# Fitting a minibinder to a DUF488 protein surface

A surface that mixes charged side chains, nonpolar patches and exposed loop backbone makes several demands on a binder at once. Charges need suitable neighbors, nonpolar groups need cover, and peptide groups that lose their water need new hydrogen bonds. The site considered here, on a DUF488 domain-containing protein from Bradyrhizobium, posed all of these problems. Every structure and binding outcome below came from computation rather than measurement.

Target sequence: MSRKSTADRVRIKRAYEPPTSEDGTRVLIDRLWPRGVMKANAAIDEWMKAIAPSTELRKWFGHSPERWPEFRRRYRSEIRQHPAELQRLRELAQDGPITLVYAAHDDAHNDAVVLRDLLLKRS

Starting binder sequence: MTREELLKKLEEMLEKGEFNANVMFEIYFKMAPGASPELKELHKKAFDVLDELDEEEEEEPEEVIIKPGSPAYEAFREFNKKLIEELKQ

The predicted pose of the binder on its target:
């Protein structure tokens, strides 16, 4: 029985940072492939496009930090419409660490942060 | 690919003023364990600008070529020059 933080089982990492073995299973959660990254170098084990924010939500957010609380709320609602994908991520995290891969430059206000927090049951 | 071959590719890009983002990313990956803080920052800046160009419906472009006139041009030019500098170390 482990009391260690589950944060070590679900990580986030930008697609433009080098993969490492500590990343575990690497899941791309953006709708678009990271520009300038070859598949051979990305080490993406699964591209889960369906879990990405809708195009409308992403465009509305526009990387605007003042819109972050509403983006977070709306994206969590969208995630609930993809229970199979969410269950898949939980199963992967039980088998070993997973890393949610994203392209956005803001490392505090992006889709991966929201999905990680949801998987870790924060709040 | 040898260090000399990597340098030749980077120098050709710099001379032509056309930067293959995919190839530069691959070269950076080979250097990243020992990459200087300056190289890491230039890498981040270049791909930050590229990502912000907001091409909403692209799926998997085969190659991304940064040309003069692109908002990303100067960032990729500086990244290329730093890759060359550090490969010569």
């Amino acid at each position: 029985m482990s009391r260690k933080s589950t944060a070590d089982r679900v990580r986030i990492k930008r697609a433009y940072e080098p993969p490492t073995s500590e990343d575990g299973t690497r899941v791309l959660i953006d709708r678009l492939w990271p520009r300038g990254v070859m598949k051979a170098n990305a080490a993406i084990d699964e591209w889960m496009k369906a879990i990405a924010p809708s195009t409308e939500l992403r465009k509305w957010f526009g990387h605007s930090p003042e819109r972050w609380p509403e983006f977070r709320r709306r994206y969590r609602s969208e995630i609930r419409q993809h229970p199979a994908e969410l269950q898949r991520l939980r199963e992967l995290a039980q088998d070993g660490p997973i890393t949610l891969v994203y392209a956005a430059h803001d490392d505090a206000h992006n889709d991966a942060v929201v999905l990680r927090d949801l998987l870790l049951k924060r709040s | 690919m040898t260090r000399e071959e990597l340098l030749k590719k980077l120098e050709e890009m710099l001379e032509k003023g056309e930067f293959n983002a995919n190839v530069m990313f691959e070269i950076y990956f080979k250097m990243a364990p020992g990459a200087s803080p300056e190289l890491k920052e230039l890498h981040k800046k270049a791909f930050d600008v590229l990502d912000e160009l907001d091409e909403e419906e692209e799926e998997e472009p085969e190659e991304v070529i940064i040309k003069p006139g692109s908002p990303a041009y100067e960032a990729f030019r500086e990244f290329n020059k730093k890759l060359i500098e550090e490969l010569k170390q």

The 89-residue binder met the target with helix 2, helix 3 and the acidic loop that followed them. Helix 2 lay against target residues 16–19 and 36–41, helix 3 reached target Arg14, Tyr16, Arg35 and His105, and the loop ran past several basic side chains. Each variant was made from, and compared with, the best design so far, called the template. Mutations always refer to the binder.

## The acidic loop

The first variant, A21Q/D54Y/E58F, was predicted to bind more weakly than the starting design. Binder Ala21 in helix 2 and Asp54 in the loop had only grazed target Gly36 and Arg58, respectively, whereas binder Glu58 had formed a salt bridge with target Arg35. Phenylalanine cannot supply that charge, which may have mattered. However, the variant could not be placed reliably on the target, so its contacts remained unknown.

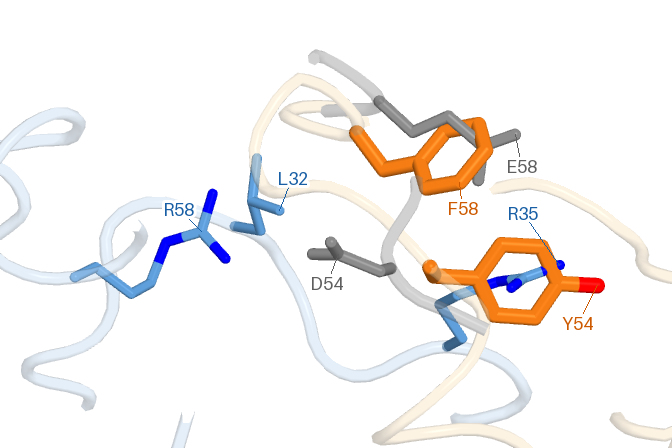
D54Y and E58F are laid onto the template's pose near target Leu32, Arg35 and Arg58, with old side chains in gray, new ones in orange and target residues in blue. Throughout, dashed lines are the polar contacts of just the one model drawn; only those that persist from model to model count as bonds in the text.

E62K was predicted to strengthen binding and entered the template. Neither glutamate nor lysine at this loop position kept a lasting contact with the target, so the contacts did not explain the gain. One possibility is that a positive charge eased repulsion within the very acidic loop.

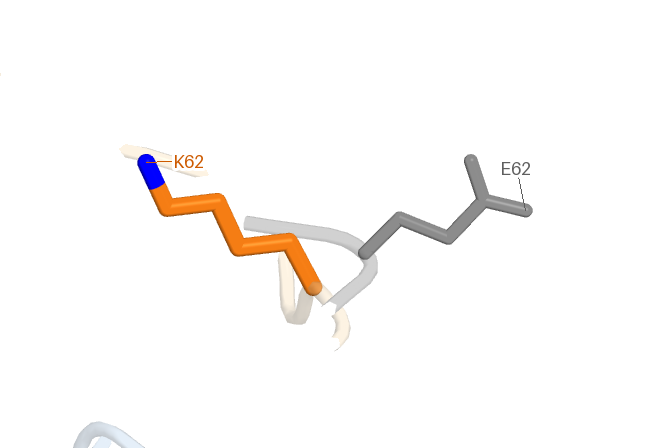
E62K is shown with no target residue near enough to be drawn.

With L53E/E58G/E78A, predicted binding was essentially unchanged, and the template was retained. Binder position 53 exchanged a backbone hydrogen bond to target Arg35 for a salt bridge with the same residue. Position 58, which in this template only brushed target Leu32, still did so as glycine, and position 78 in helix 4 stayed out of the interface. One polar interaction may simply have compensated for another.

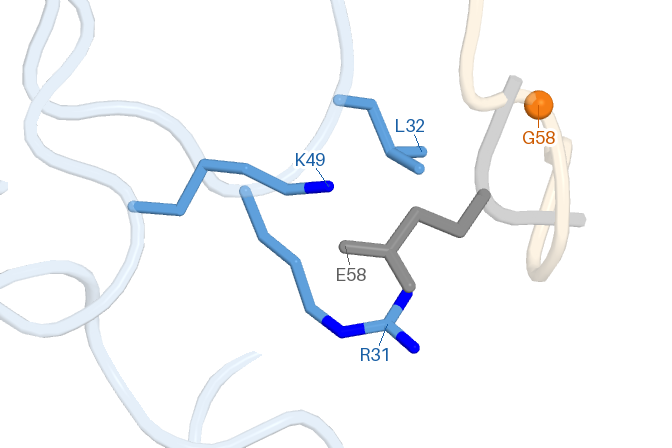
E58G is shown near target Arg31, Leu32 and Lys49.

## Helix 2 and its neighbors

The mutation A32V was computed to be about neutral and was not kept. Alanine and valine at this helix 2 position both rested against target Pro18. The contact apparently had room for a somewhat larger nonpolar group but gained little from it.

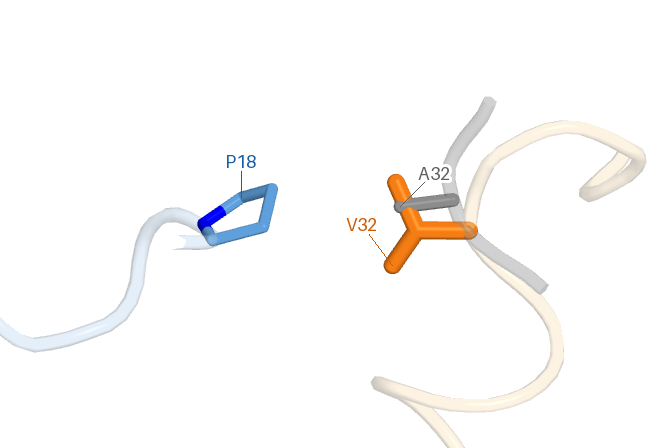
A32V is shown beside target Pro18.

Predicted binding was stronger with E26K, which was carried forward. The old and new side chains in helix 2 both lay against target Asn41, and elsewhere binder Glu57 gained a contact with target Arg31. Because asparagine is neutral, no new ion pair at position 26 accounted for the result. The benefit may have come indirectly, from removal of the carboxylate or a shift in the loop.

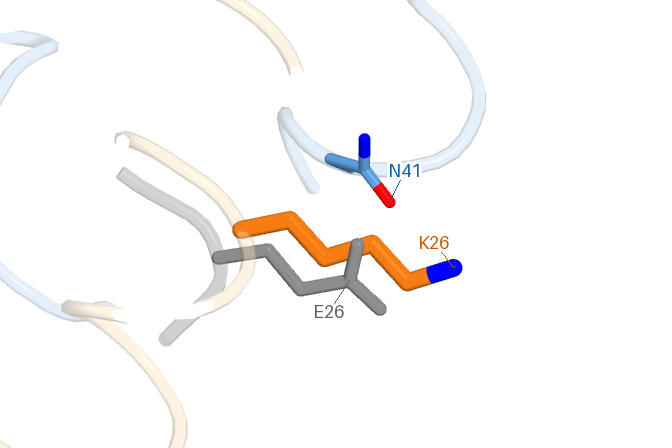
E26K is shown beside target Asn41.

At the same position, K26Y was predicted to weaken binding, so lysine stayed. Tyrosine maintained the contact with target Asn41, but the neighboring binder Phe25 lost its own contact with that residue. A salt bridge gained between binder Glu60 and target Lys39 was evidently insufficient compensation. A rigid ring at position 26 may have disturbed the seating of Phe25.

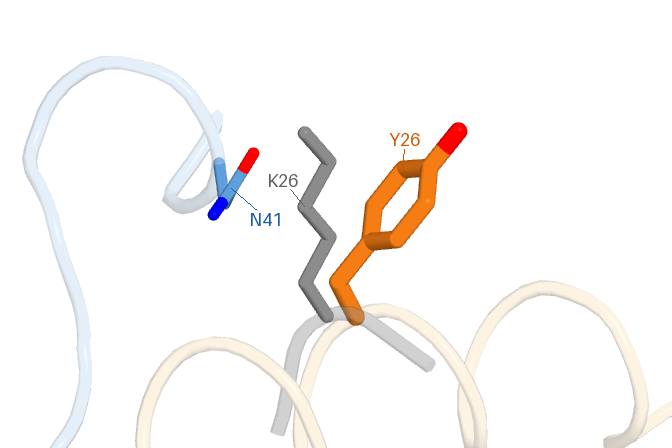
K26Y is shown with target Asn41.

The combination F47Y/L50A/P61D was computed to be unfavorable and was set aside. In helix 3, binder Tyr47 met target Tyr16 much as phenylalanine had, but Ala50 scarcely reached target Arg35, against which leucine had packed. In the loop, Asp61 gave up proline's contact with target Trp33, touched Met38 and Lys39, and hydrogen-bonded to the Lys39 backbone. Binder Glu57 also drew away from target Arg31 and Leu32. Lost nonpolar packing was a plausible cause, although no single mutation could be blamed.

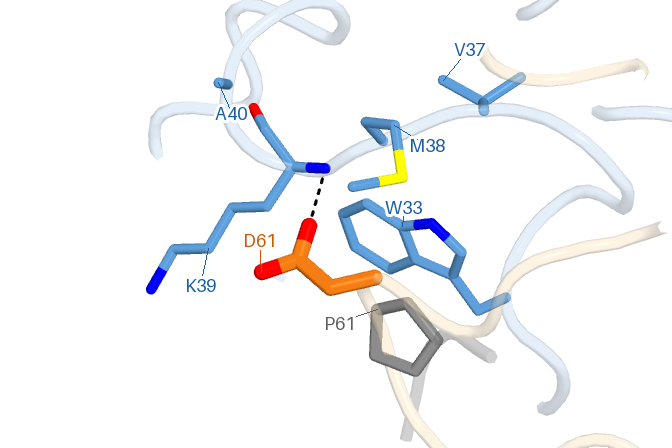
P61D is shown among target Trp33, Val37, Met38, Lys39 and Ala40.

The N22P variant was predicted to bind more weakly, and the template kept its asparagine. Binder Asn22 in helix 2 had lain against target Gly36 and Met38 while hydrogen-bonding to the Gly36 backbone. Proline preserved the packing but not the bond. Since proline has neither a side-chain amide nor a backbone NH, the result suggested that this stretch of target backbone needed a polar partner.

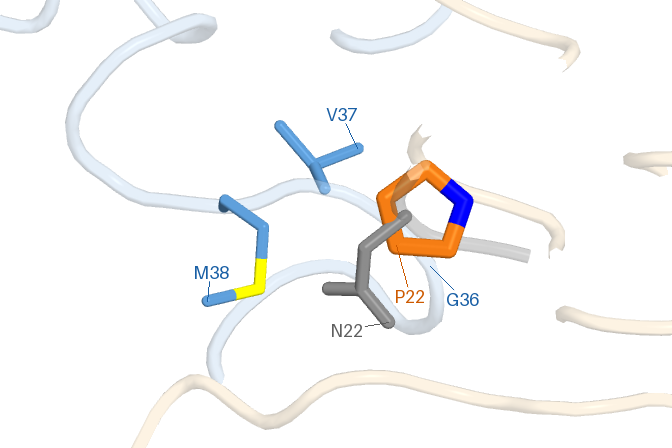
N22P is shown against target Gly36, Val37 and Met38.

F29P was predicted to strengthen binding greatly and became part of the template. Binder Phe29 had spread across target Tyr16, Glu17, Pro18 and Pro19, whereas proline touched only Pro18. Binder Glu57 also lost its contact with target Arg31, so the contacts alone offered no explanation. Perhaps the phenyl ring had crowded the target loop, or proline, normally disruptive within a helix, adjusted helix 2 in a useful way.

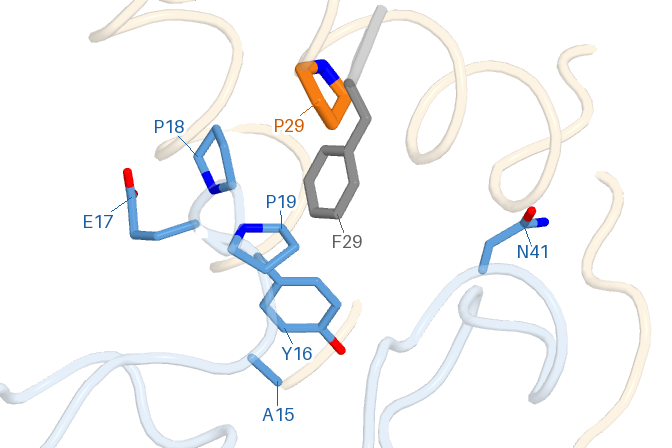
F29P is shown with target residues Ala15 to Pro19 and Asn41.

## Helix 3 and the flanking contacts

For K44N/E55Y/P61V, predicted binding was much weaker, and none of the mutations was kept. Binder Lys44 in helix 3 had stood close to the like charge of target Arg14, which Asn44 only skimmed. In the loop, Tyr55 preserved the contact with target Arg35, and Val61 added target Met38 to the existing contacts with Trp33 and Lys39. Binder Asp48 even gained a hydrogen bond to target His105. These changes did not account for so large a loss.

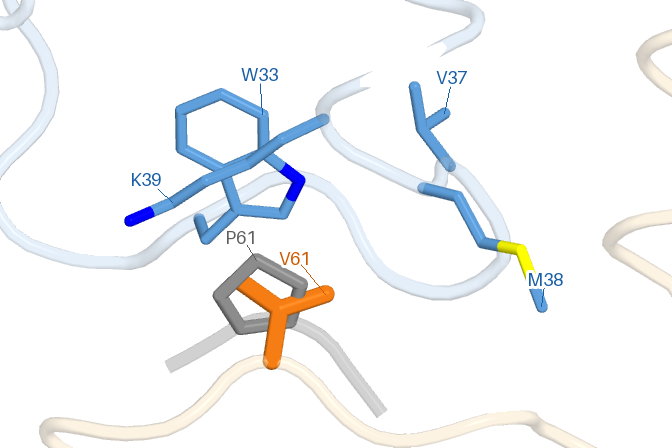
P61V is shown among target Trp33, Val37, Met38 and Lys39.

Y28A/H43N/E55D was computed to be strongly unfavorable and was discarded. Each mutation shortened a side chain. Binder position 28 lost its contact with target Pro18, position 43 lost both its packing against target Tyr16 and its hydrogen bond to that residue's backbone, and Asp55 hardly reached target Arg35. Binder Asn22 also rearranged its hydrogen bonds. The shorter residues probably left the surface poorly covered, although their separate costs were not resolved.

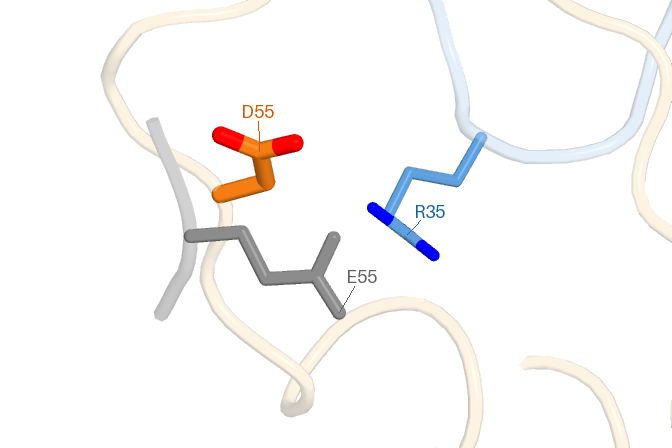
E55D is shown beside target Arg35.

On its own, K44Y was predicted to weaken binding sharply, so lysine remained. The mutation removed a positive charge from the vicinity of target Arg14 and placed a ring against target Glu17. Relief of like-charge repulsion would ordinarily be expected to help, yet both variants lacking binder Lys44 fared poorly. Lysine's flexibility or wider electrostatic effect may have suited the site in a way that the contacts did not reveal.

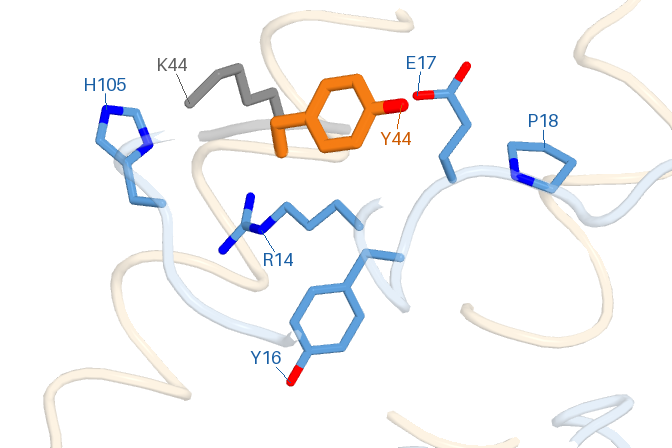
K44Y is shown with target Arg14, Tyr16, Glu17, Pro18 and His105.

The D51A variant was predicted to bind more tightly and became the template. Binder Asp51 in helix 3 had lain against target Ala103 without forming a salt bridge, whereas Ala51 made a backbone hydrogen bond to target Arg35. In helix 2, Ala21 settled against target Gly36, and Asn22 shifted to make a main-chain hydrogen bond with Gly36 and a bond to the backbone of target Met38. Shielding an unpaired carboxylate from water is costly, and alanine may have removed that cost.

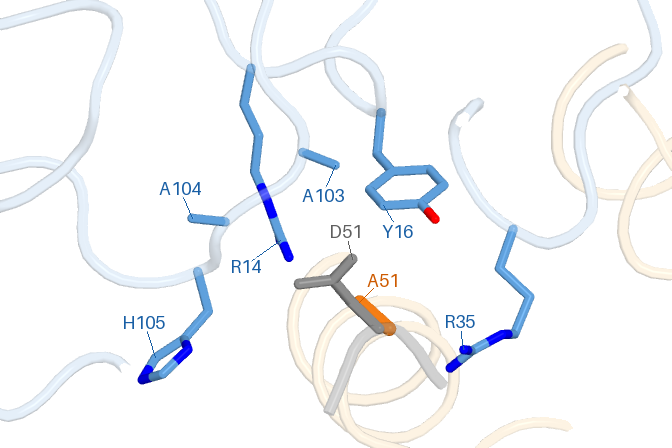
D51A is shown with target Arg14, Tyr16, Arg35 and Ala103 to His105.

Predicted binding became far weaker with N22L/F47V/E59Q, which was not carried forward. In the template, binder Asn22 had hydrogen-bonded to target Gly36, Met38 and Asn41, Phe47 had covered target Tyr16, and Glu59 had paired with target Lys49. No dependable arrangement emerged for the variant complex. The mutations removed a polar amide, an aromatic ring and a charge from separate parts of the interface, and any of these losses could have contributed.

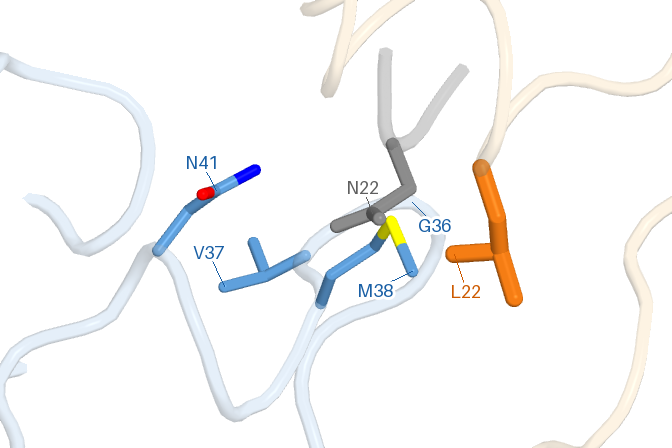
N22L is shown with target Gly36, Val37, Met38 and Asn41.

K26A/F47W/E58Q was computed to be favorable, and all three mutations joined the template. Binder Trp47 kept the aromatic contact with target Tyr16, while Ala26 and Gln58 made only glancing contact with target Asn41 and Leu32, respectively. Binder Glu59 gained a main-chain hydrogen bond with target Trp33. The broader indole ring or a better-seated loop may have helped, but neither was tested separately. The result also indicated that position 26 did not require a positive charge.

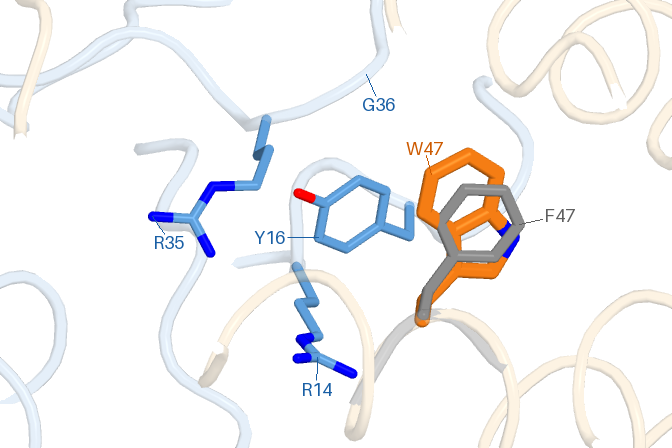
F47W is shown with target Arg14, Tyr16, Arg35 and Gly36.

The variant P29Q/H43Y/E55P was predicted to bind much more weakly, leaving the template unchanged. Binder Gln29 only brushed target Pro18, Pro19 and Asn41. Tyr43 reproduced histidine's interactions with target Tyr16, and Pro55 made fuller contact with target Arg35. Farther away, binder Ala21 left target Gly36, and Asn22 traded its bonds to the target backbone at Gly36 and Met38 for bonding at Val37. A shift of helix 2 after removal of Pro29 would fit the earlier F29P result, though the other mutations could not be excluded.

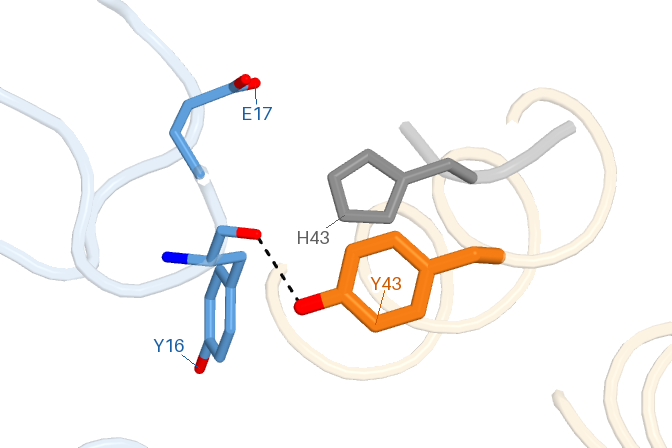
H43Y is shown beside target Tyr16 and Glu17.

## The target's basic side chains

D48F/L50A/E57R was computed to be highly unfavorable and was dropped. Binder Asp48 in helix 3 and Glu57 in the loop had formed salt bridges with target Arg14 and Arg58, respectively, while Leu50 had engaged target Arg35 through packing and a backbone hydrogen bond. The variant's position on the target was too uncertain for contacts to be assigned. Removing both acids, shortening the leucine and introducing a positive charge probably made a poor match for these arginines.

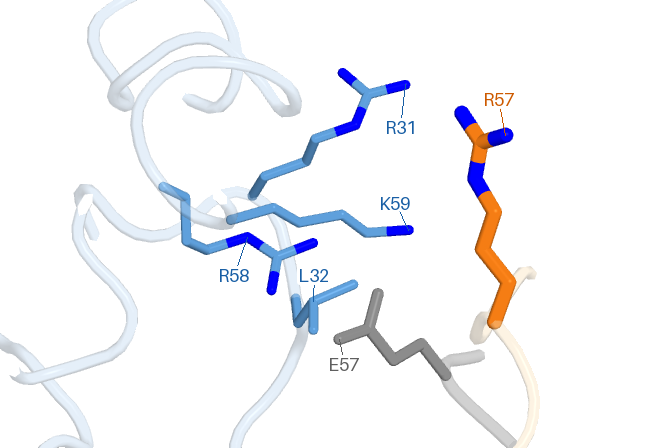
E57R is laid onto the template's pose near target Arg31, Leu32, Arg58 and Lys59.

The single mutation E59K was predicted to weaken binding greatly, so glutamate was retained. Binder Glu59 had formed a salt bridge with target Lys49, rested against Leu32 and shared a main-chain hydrogen bond with Trp33. Lysine kept none of these interactions and only grazed target Trp47 and Lys49. More distant contacts also disappeared, including that of binder Glu52 with target His105. Repulsion from target Lys49 probably displaced the loop and unsettled the helices.

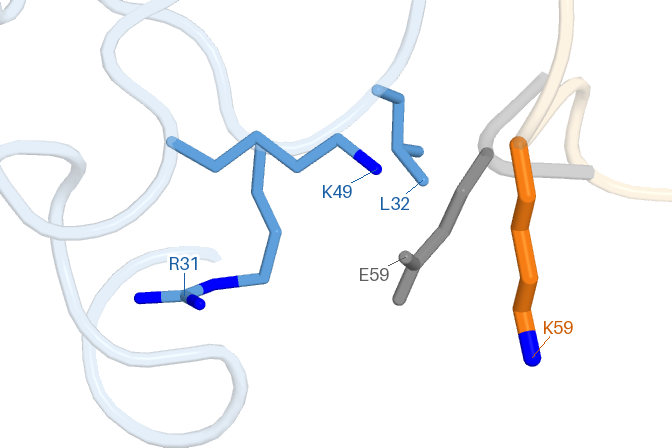
E59K is shown near target Arg31, Leu32 and Lys49.

## The assembled interface

The best design was the template established by K26A/F47W/E58Q. It differed from the starting design by E26A/F29P/F47W/D51A/E58Q/E62K, had a confidently modelled interface and was predicted to bind far more tightly.

Final binder sequence: MTREELLKKLEEMLEKGEFNANVMFAIYPKMAPGASPELKELHKKAWDVLAELDEEEQEEPKEVIIKPGSPAYEAFREFNKKLIEELKQ

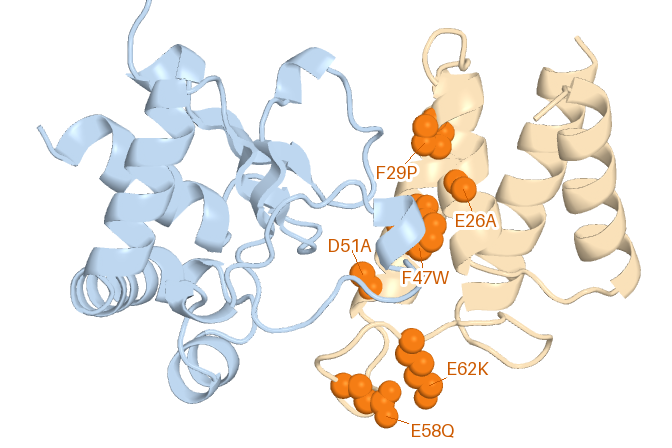
The final complex is shown with the target in pale blue, the binder in pale orange and the side chains that differ from the start as orange spheres.

On helix 2, the predictions favored a hydrogen-bonding asparagine at position 22, facing the target backbone from Gly36 to Met38, and proline over phenylalanine at 29, beside target Pro18. Around target Tyr16 and Pro18, the best design presented the rings of binder Phe25, Tyr28, His43 and Trp47, and it set Leu50 against target Arg35, although none of these was varied alone. On helix 3, lysine was preferred at 44 and alanine over aspartate at 51.

The predictions also favored acids where they had basic partners, most clearly binder Glu59 opposite target Lys49 and, less certainly, Asp48 and Glu57 opposite target Arg14 and Arg58. At binder positions 26, 51 and 62, where acids formed no salt bridge with the target, replacing them was computed to help. The changes to avoid were proline at 22, tyrosine at 26 or 44, a positive charge at 59, and combinations that shortened the side chains covering target Tyr16, Pro18 and Arg35.